# Designing an antibody against a bacterial carrier domain-containing protein

The target is a bacterial carrier domain-containing protein: MTPDDFTRVIGEALTAVAPEIDPKSIEPGVSFRDQFDLDSMDFLNFVIALHKKLGIDIPEADYPRLYTLDNAVAYLASKAGAPRTADT

The starting Fv, with heavy (HC) and light (LC) chains each numbered sequentially: VH: EVQLVESGGGLVQPGGSLRLSCAASGFLVNIFDMNWVRQAPGKGLEWVGEIDGEFGGGTTHYAESVKGRFTISRDDSKNSLYLQMNSLKTEDTAVYYCARFGAFIQLSSGQLYRGVPWGQGTTVTVSS VL: DIVMTQTPLSLSVTPGQPASISCKSSQSLLNRRGRLRLNWVLQKPGQSPQRLIYEASNRDSGVPDRFSGSGSGTDFTLKISRVEAEDVGVYYCMQDLSPLTFGQGTKLEIK

The predicted pose of the binder on its target:
């Protein structure tokens, strides 16, 4: 997946949670909370939507890496390219 | 398993200070909004204050009865929540609970909507 | 703050009989995602509070079927279809829409 693919999936996950969001209006370096009226429950549903769309497990410790578009793209790219194994 | 354990209560004179602790296990306190609730002897439940999770900027909110006297803080490295109580009054006498409220969603896996059990609380007595 | 008003403040019920507790909020508890931010909490004698119902009508894990919640907007009801001795305690409604507030509590006793 490319960075543009992750951007599209993140926008889809946000609009699934908050249908009023226009994905084209996302400011990439600004927290989703600050630019959209989202609460903690909305954020948790956003994480679940990402998990469902991408099949990626997202530990609670990593949630802060999903607060902005730029960080979320970088995080999801790192998870998709770094498979977990018991012997590494 | 998800658990909350309060500690630090005791007997203190009016005008004194105490610091309460709340240790969490099974979840990360910095991710969720966390609350302090108290119950005076023979009385109902009263909300004391809240600290927002990191998504909400870690902002604190307080009941008017404690504003300016109580401070909520969080230590992510110890997965713990704190209530600093200054200028204590006799009406602050209560059992103090920390809690994660609300109908938070299931994280991954299931469909079961999970509450967090309340701890046993810690007792603060403000008396001369 | 959202004011939560419970009625009655006290109930005395014969075992096996139904009980009903009303909770009214000073404003709608429906959030912008269509979820009702109303909870019911029971505190049994000498115990910590425990949640029974979330989002107005959903039973928490382990809560018996005889407990049911209903309501919309500002008017909410907790019903116990057949009261048992273990149901004794104080019942609180609680909203978590913004900042948390509790009703006054309803003390349930067996007569």
């Amino acid at each position: 997946m490319t960075p543009d693919d992750f951007t599209r999936v993140i926008g889809e996950a946000l609009t699934a949670v908050a249908p009023e969001i226009d994905p084209k209006s996302i400011e990439p370096g600004v927290s989703f909370r600050d630019q959209f009226d989202l609460d903690s429950m909305d954020f948790l549903n956003f994480v679940i939507a990402l998990h469902k769309k991408l099949g990626i497990d997202i530990p609670e410790a990593d949630y802060p890496r999903l607060y902005t578009l730029d960080n979320a793209v970088a995080y999801l790219a790192s998870k998709a390219g770094a498979p977990r194994t018991a012997d590494t | 398993e998800v658990q909350l354990v309060e500690s630090g209560g005791g007997l203190v004179q009016p005008g004194g200070s105490l610091r309460l602790s709340c240790a969490a296990s099974g979840f990360l306190v910095n991710i969720f909004d966390m609350n302090w609730v108290r119950q005076a002897p023979g009385k109902g439940l009263e909300w004391v204050g809240e600290i927002d999770g990191e998504f909400g900027g870690g902002t604190t909110h307080y009941a008017e009865s404690v504003k300016g006297r109580f401070t909520i803080s969080r230590d992510d490295s110890k997965n713990s929540l704190y209530l600093q109580m200054n200028s204590l009054k006799t009406e602050d006498t209560a059992v103090y609970y920390c809690a994660r409220f609300g109908a938070f969603i299931q994280l991954s896996s299931g469909q079961l909507y999970r509450g967090v059990p309340w701890g046993q609380g810690t007792t603060v007595t403000v008396s001369s | 703050d959202i004011v939560m008003t419970q009625t009655p403040l006290s109930l005395s019920v014969t075992p096996g009989q139904p009980a009903s507790i009303s909770c009214k909020s000073s404003q709608s508890l429906l959030n912008r995602r269509g979820r009702l931010r109303l909870n019911w909490v029971l505190q049994k004698p000498g115990q910590s509070p425990q949640r029974l119902i979330y989002e107005a009508s959903n039973r928490d894990s382990g809560v018996p079927d005889r407990f049911s919640g209903s309501g919309s907007g500002t008017d909410f009801t907790l019903k116990i279809s057949r009261v048992e001795a273990e149901d004794v305690g104080v019942y609180y409604c609680m909203q978590d829409l913004s900042p948390l507030t509790f009703g006054q509590g309803t003390k349930l006793e067996i007569k």

All structures and outcomes here are computed rather than measured, with each effect drawn from comparing predicted interfaces.

## The light-chain arginines and heavy-chain loops

The first variant, HC Asp52→Gln/Phe104→Val with LC Arg32→His/Arg33→Val, is strongly disfavored by the calculation. Originally LC Arg32 forms a salt bridge with target Asp37, and LC Arg33 with target Glu20 and Asp42. Histidine and valine only graze this region. Both HC positions had marginal contacts, so lost charge pairing is the likeliest cause. The starting design remains the running best.

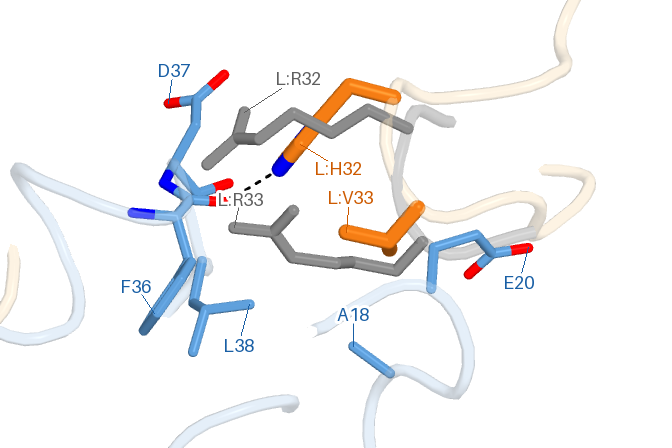
LC Arg32→His/Arg33→Val near target Ala18, Glu20 and Asp37, with old side chains gray, new ones orange and target residues blue. Here and below, any dashes link polar atoms that lie close in one sampled model; some don't hold up in repeat predictions, and the text doesn't count them.

HC Asp33→Phe/Phe55→Ile/Phe104→Asp with LC Arg35→Lys is a far poorer predicted binder. In the running best, HC Asp33 hydrogen-bonds to target Ser40, while HC Phe55 nestles among target Phe32, Arg33, Leu38, Asp39, Phe43 and Tyr67. Disturbing either could be costly, but the variant cannot be placed reliably, so its contacts are unknown.

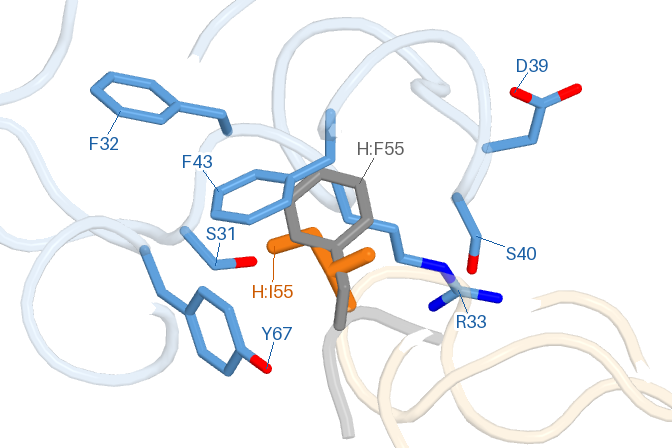
HC Phe55→Ile beside target Phe32, Arg33, Phe43 and Tyr67.

HC Glu54→Met/Phe104→Glu/Ile105→Thr/Leu107→Ile is predicted to be harmless but no improvement, and is not kept. HC residue 54 loosens against target Tyr67, HC residue 105 leaves target Leu44, and faint contacts with target Met41 and Ile48 vanish. These interactions appear dispensable in this setting.

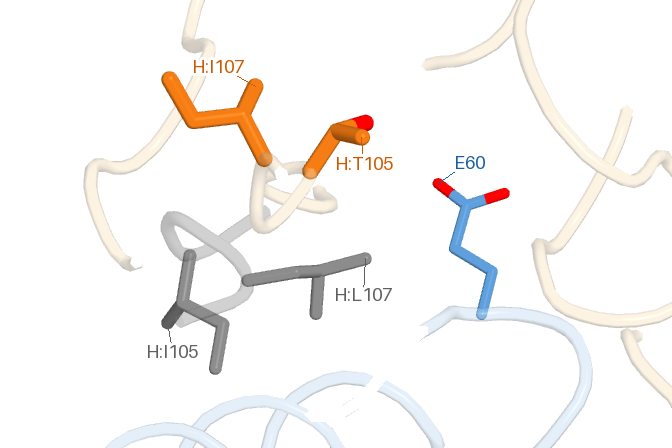
HC Ile105→Thr/Leu107→Ile with target Glu60.

Next, HC Ile31→Arg/Glu54→Tyr is expected to reduce affinity sharply. HC Ile31 had rested against target Tyr63 and Pro64, and HC Glu54 against target Tyr67. Larger side chains may crowd this ring-lined surface, although no trustworthy arrangement emerges to show it.

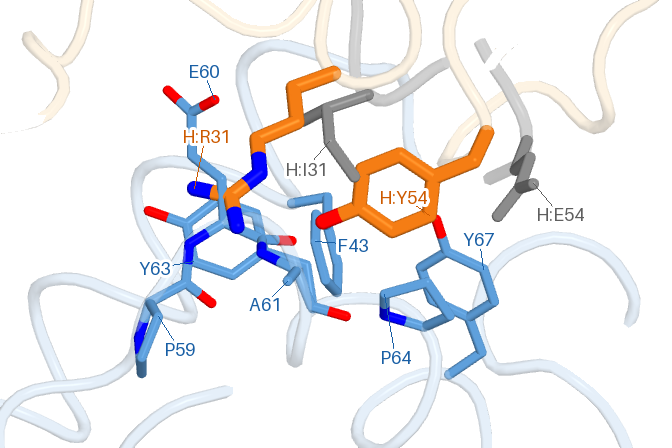
HC Ile31→Arg/Glu54→Tyr, overlaid on the earlier pose, near target Tyr63, Pro64 and Tyr67.

## Around target Ser40

The calculation on HC Gly53→Ser/Ala103→Pro strongly favors the pair, which becomes the running best. Where glycine made no lasting contact, the serine hydrogen-bonds to target Ser40. Proline packs against target Met41, which alanine only brushed, and may also stiffen CDR-H3. Meanwhile HC Glu54 gains a hydrogen bond to target Tyr67, and HC Ile31 leaves target Pro64. Either replacement could account for the gain.

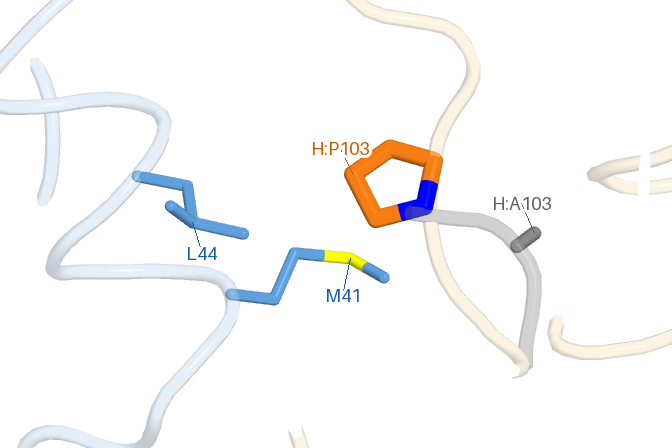
HC Ala103→Pro beside target Met41 and Leu44.

On this background, HC Phe32→Leu/Asp33→Gly/Phe55→Gln with LC Arg32→Tyr is predicted to be very harmful. The antibody shifts, with HC residue 32 moving from target Leu44 to Ser40, and the hydrogen bonds from HC residues 33 and 53 to that serine disappear. HC Gln55 retains only target Arg33 and Tyr67 as packing partners, and neutral LC Tyr32 cannot form salt bridges. New contacts elsewhere apparently fail to compensate.

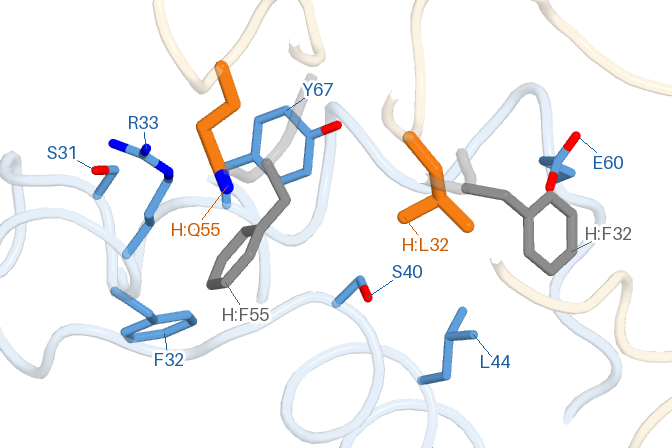
HC Phe32→Leu/Phe55→Gln among target Arg33, Ser40, Leu44 and Tyr67.

HC Leu28→Lys/Asp33→Gly gives a much poorer predicted binder. Leucine had packed against target Glu60 and Ala61, with its backbone hydrogen-bonded to the glutamate. Lysine hardly reaches that acid despite its complementary charge, and glycine forfeits a hydrogen bond to target Ser40.

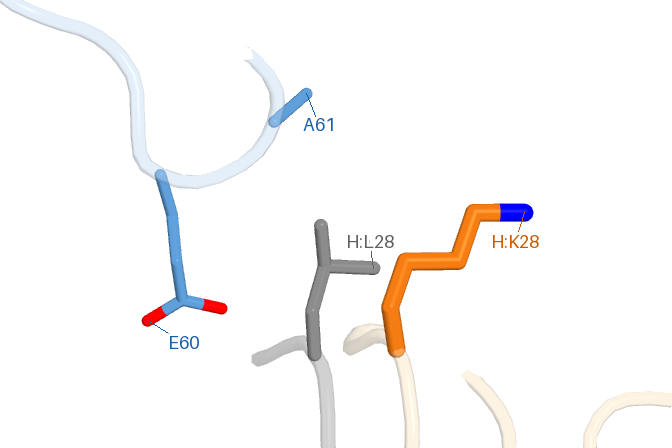
HC Leu28→Lys beside target Glu60 and Ala61.

With HC Ser53→Leu/Leu107→Val, affinity is expected to fall steeply. HC Leu53 still touches target Ser40 but has no hydroxyl to bond with it, and the hydrogen bond from HC Glu54 to target Tyr67 also goes. HC Val107 finds packing against target His51, so I suspect the bulkier, nonpolar residue 53.

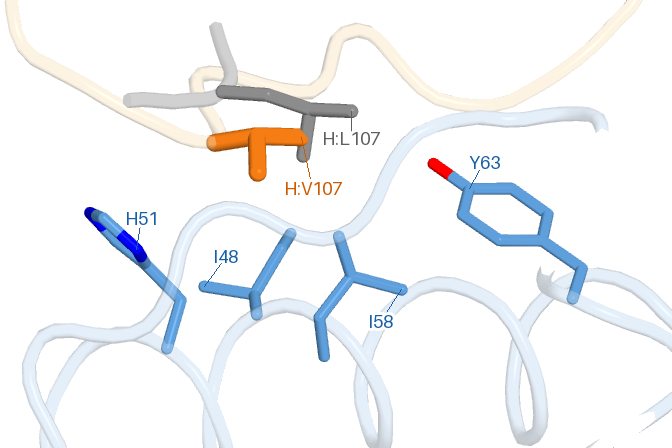
HC Leu107→Val near target Ile48 and His51.

## The aromatic pocket and the Glu60 flank

HC Glu54→Met/Phe55→Asn/Ser108→Asn with LC Arg37→Val is heavily disfavored by the calculation. Methionine gives up contact with target Tyr67, and HC Asn108 loses serine's hydrogen bond to target Asp57. Small, polar HC Asn55 no longer packs against target Phe32, Leu38 or Phe43, probably leaving this hydrophobic pocket underfilled.

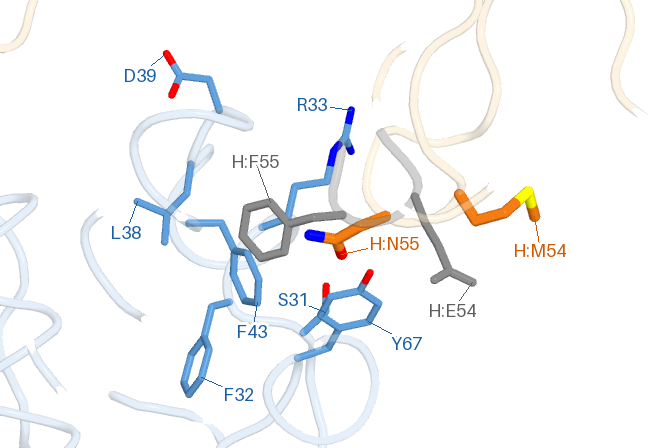
HC Glu54→Met/Phe55→Asn near target Phe32, Leu38, Phe43 and Tyr67.

HC Phe32→Tyr/Ile105→Lys is expected to enhance affinity, and both replacements carry forward. Tyrosine keeps the ring against target Leu44 while adding packing and a hydrogen bond to target Glu60, a natural partner for a hydroxyl. Lysine abandons isoleucine's contacts with target Leu44 and Ile48. Tyrosine is therefore the more plausible contributor, though it is not tested alone.

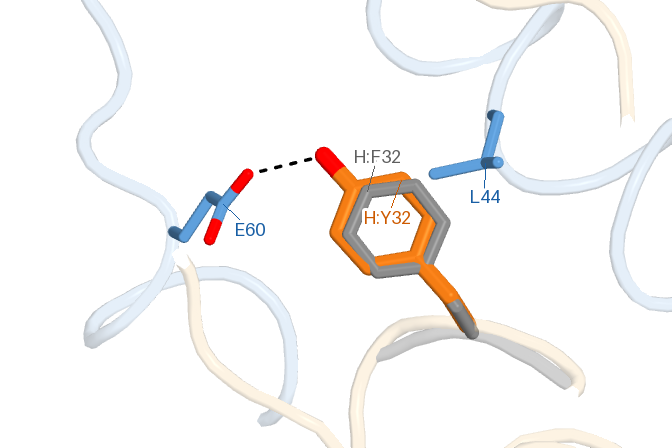
HC Phe32→Tyr with target Leu44 and Glu60.

Pairing HC Phe55→Trp with LC Arg33→Lys is predicted to be highly harmful. Tryptophan keeps phenylalanine's partners and even adds hydrogen bonds, so its own contacts do not explain the result. However, both LC residues 32 and 33 lose their salt bridges to target Asp42, and HC Glu54 stops packing against target Tyr67. The shorter lysine, the larger ring or both may be responsible.

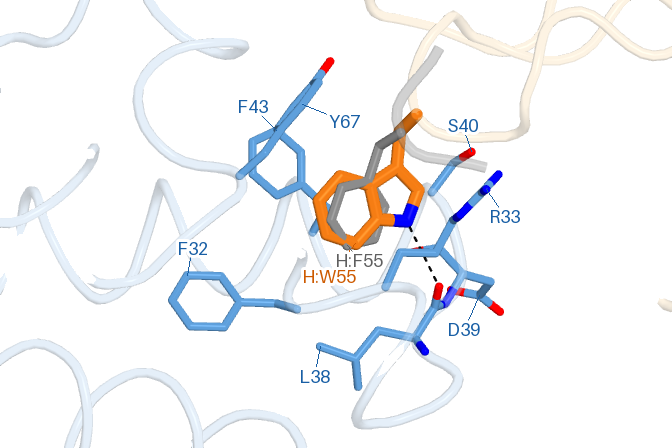
HC Phe55→Trp among target Phe32, Leu38, Asp39, Phe43 and Tyr67.

HC Ile31→Val/Asp52→Lys/Gly56→Leu/Gly102→Leu is a better predicted binder and becomes the running best. The leucines seem to fill space the glycines left empty: both pack against target Ser40, and HC Leu56 also meets target Asp39 and bonds through its backbone to target Arg33. HC Val31 keeps target Tyr63 and adds Glu60, whereas HC Lys52 has no persistent partner. Nearby, HC Phe104 settles onto target Leu44. The individual contributions cannot be separated.

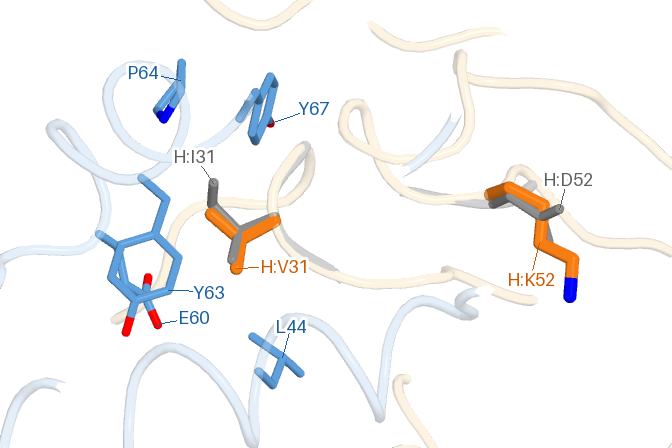
HC Ile31→Val/Asp52→Lys with target Glu60, Tyr63 and Tyr67.

Introducing HC Tyr32→Leu/Phe55→Asp is expected to reduce affinity greatly. Leucine loses the hydrogen bond to target Glu60, and aspartate lies against target Ser31 and Tyr67, away from the hydrophobic residues, where burying a charge would presumably be costly. The antibody repositions, and HC Ser53 and Glu54 lose their hydrogen bonds.

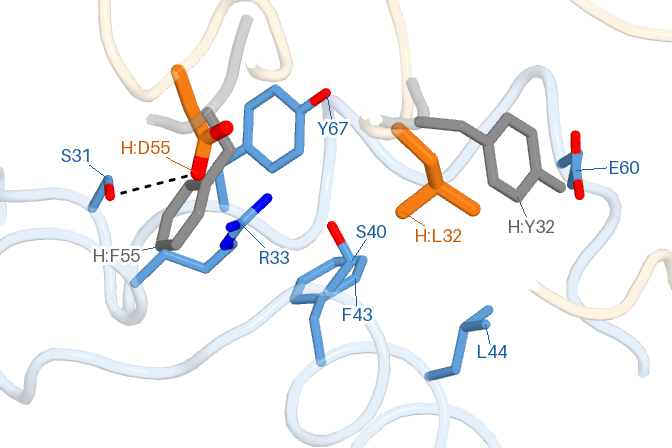
HC Tyr32→Leu/Phe55→Asp near target Ser31, Leu44, Glu60 and Tyr67.

## The acidic patch and target Tyr63

HC Val31→Phe/Gly57→Trp with LC Arg32→Asn/Arg33→Lys is strongly disfavored by the calculation. Here LC Lys33 preserves arginine's contacts, HC Phe31 adds target Pro64, and HC Trp57 merely skims the surface. LC Asn32, however, loses salt bridges to target Glu20 and Asp37. That loss, along with loosened contacts at HC residues 54 to 56, is the likeliest explanation.

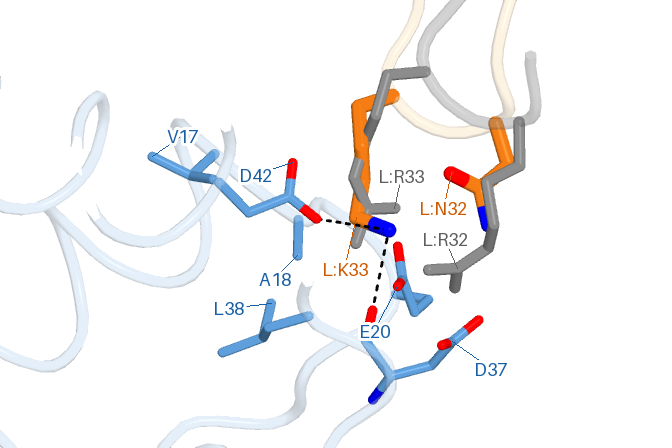
LC Arg32→Asn/Arg33→Lys beside target Glu20, Asp37 and Asp42.

Combining HC Val31→Lys/Phe55→Ile/Phe104→Tyr with LC Arg32→Tyr yields a far poorer predicted binder. HC Lys31 retains valine's partners, but HC Ile55 misses target Phe32 and Leu38, HC Tyr104 leaves target Leu44 and Ile48, and LC Tyr32 keeps only a hydrogen bond to the target Asp37 backbone. Lost packing and lost charge pairing probably both contribute.

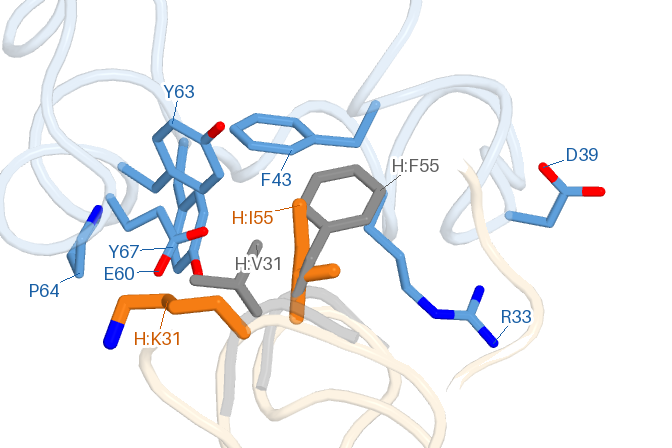
HC Val31→Lys/Phe55→Ile near target Phe43, Glu60, Tyr63 and Tyr67.

## The interface as a whole

The best design carries HC Ile31→Val/Phe32→Tyr/Asp52→Lys/Gly53→Ser/Gly56→Leu/Gly102→Leu/Ala103→Pro/Ile105→Lys and is a far better predicted binder than the start, with a confidently modelled interface.

Its sequence: VH: EVQLVESGGGLVQPGGSLRLSCAASGFLVNVYDMNWVRQAPGKGLEWVGEIKSEFLGGTTHYAESVKGRFTISRDDSKNSLYLQMNSLKTEDTAVYYCARFLPFKQLSSGQLYRGVPWGQGTTVTVSS VL: DIVMTQTPLSLSVTPGQPASISCKSSQSLLNRRGRLRLNWVLQKPGQSPQRLIYEASNRDSGVPDRFSGSGSGTDFTLKISRVEAEDVGVYYCMQDLSPLTFGQGTKLEIK

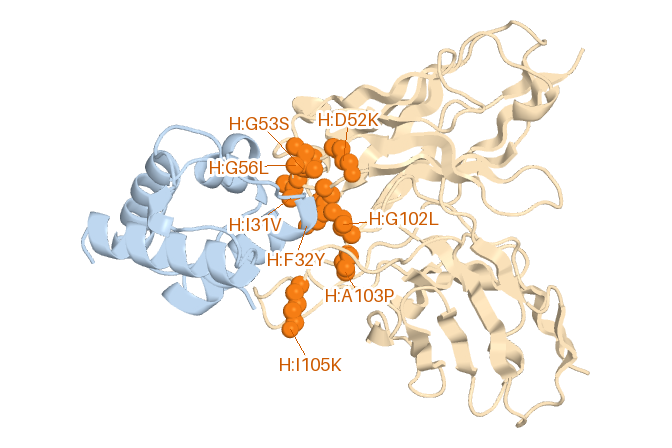
The final complex, with the target pale blue, the binder pale orange and the replaced side chains as orange spheres.

Because replacements always come in groups, preferences at single positions are inferences. The predictions favor phenylalanine at HC 55, in the pocket formed by target Phe32, Leu38, Phe43 and Tyr67, and arginines at LC 32 and 33, facing target Glu20, Asp37 and Asp42. Around target Ser40 they favor small hydrogen-bonding side chains, HC Asp33 and Ser53, flanked by nonpolar HC Leu56, Leu102 and Pro103. At target Glu60 they favor packing from HC Leu28 and the hydroxyl-bearing ring of HC Tyr32.

HC 105 and 107 seem more tolerant, although HC Lys105 sits near the like charge of target Lys52 and may simply be a passenger. The predictions argue against neutralizing the LC arginines, removing the hydrogen bonds to target Ser40, or exchanging HC Phe55 for a smaller, polar or charged side chain; even tryptophan there appears only in a disfavored variant.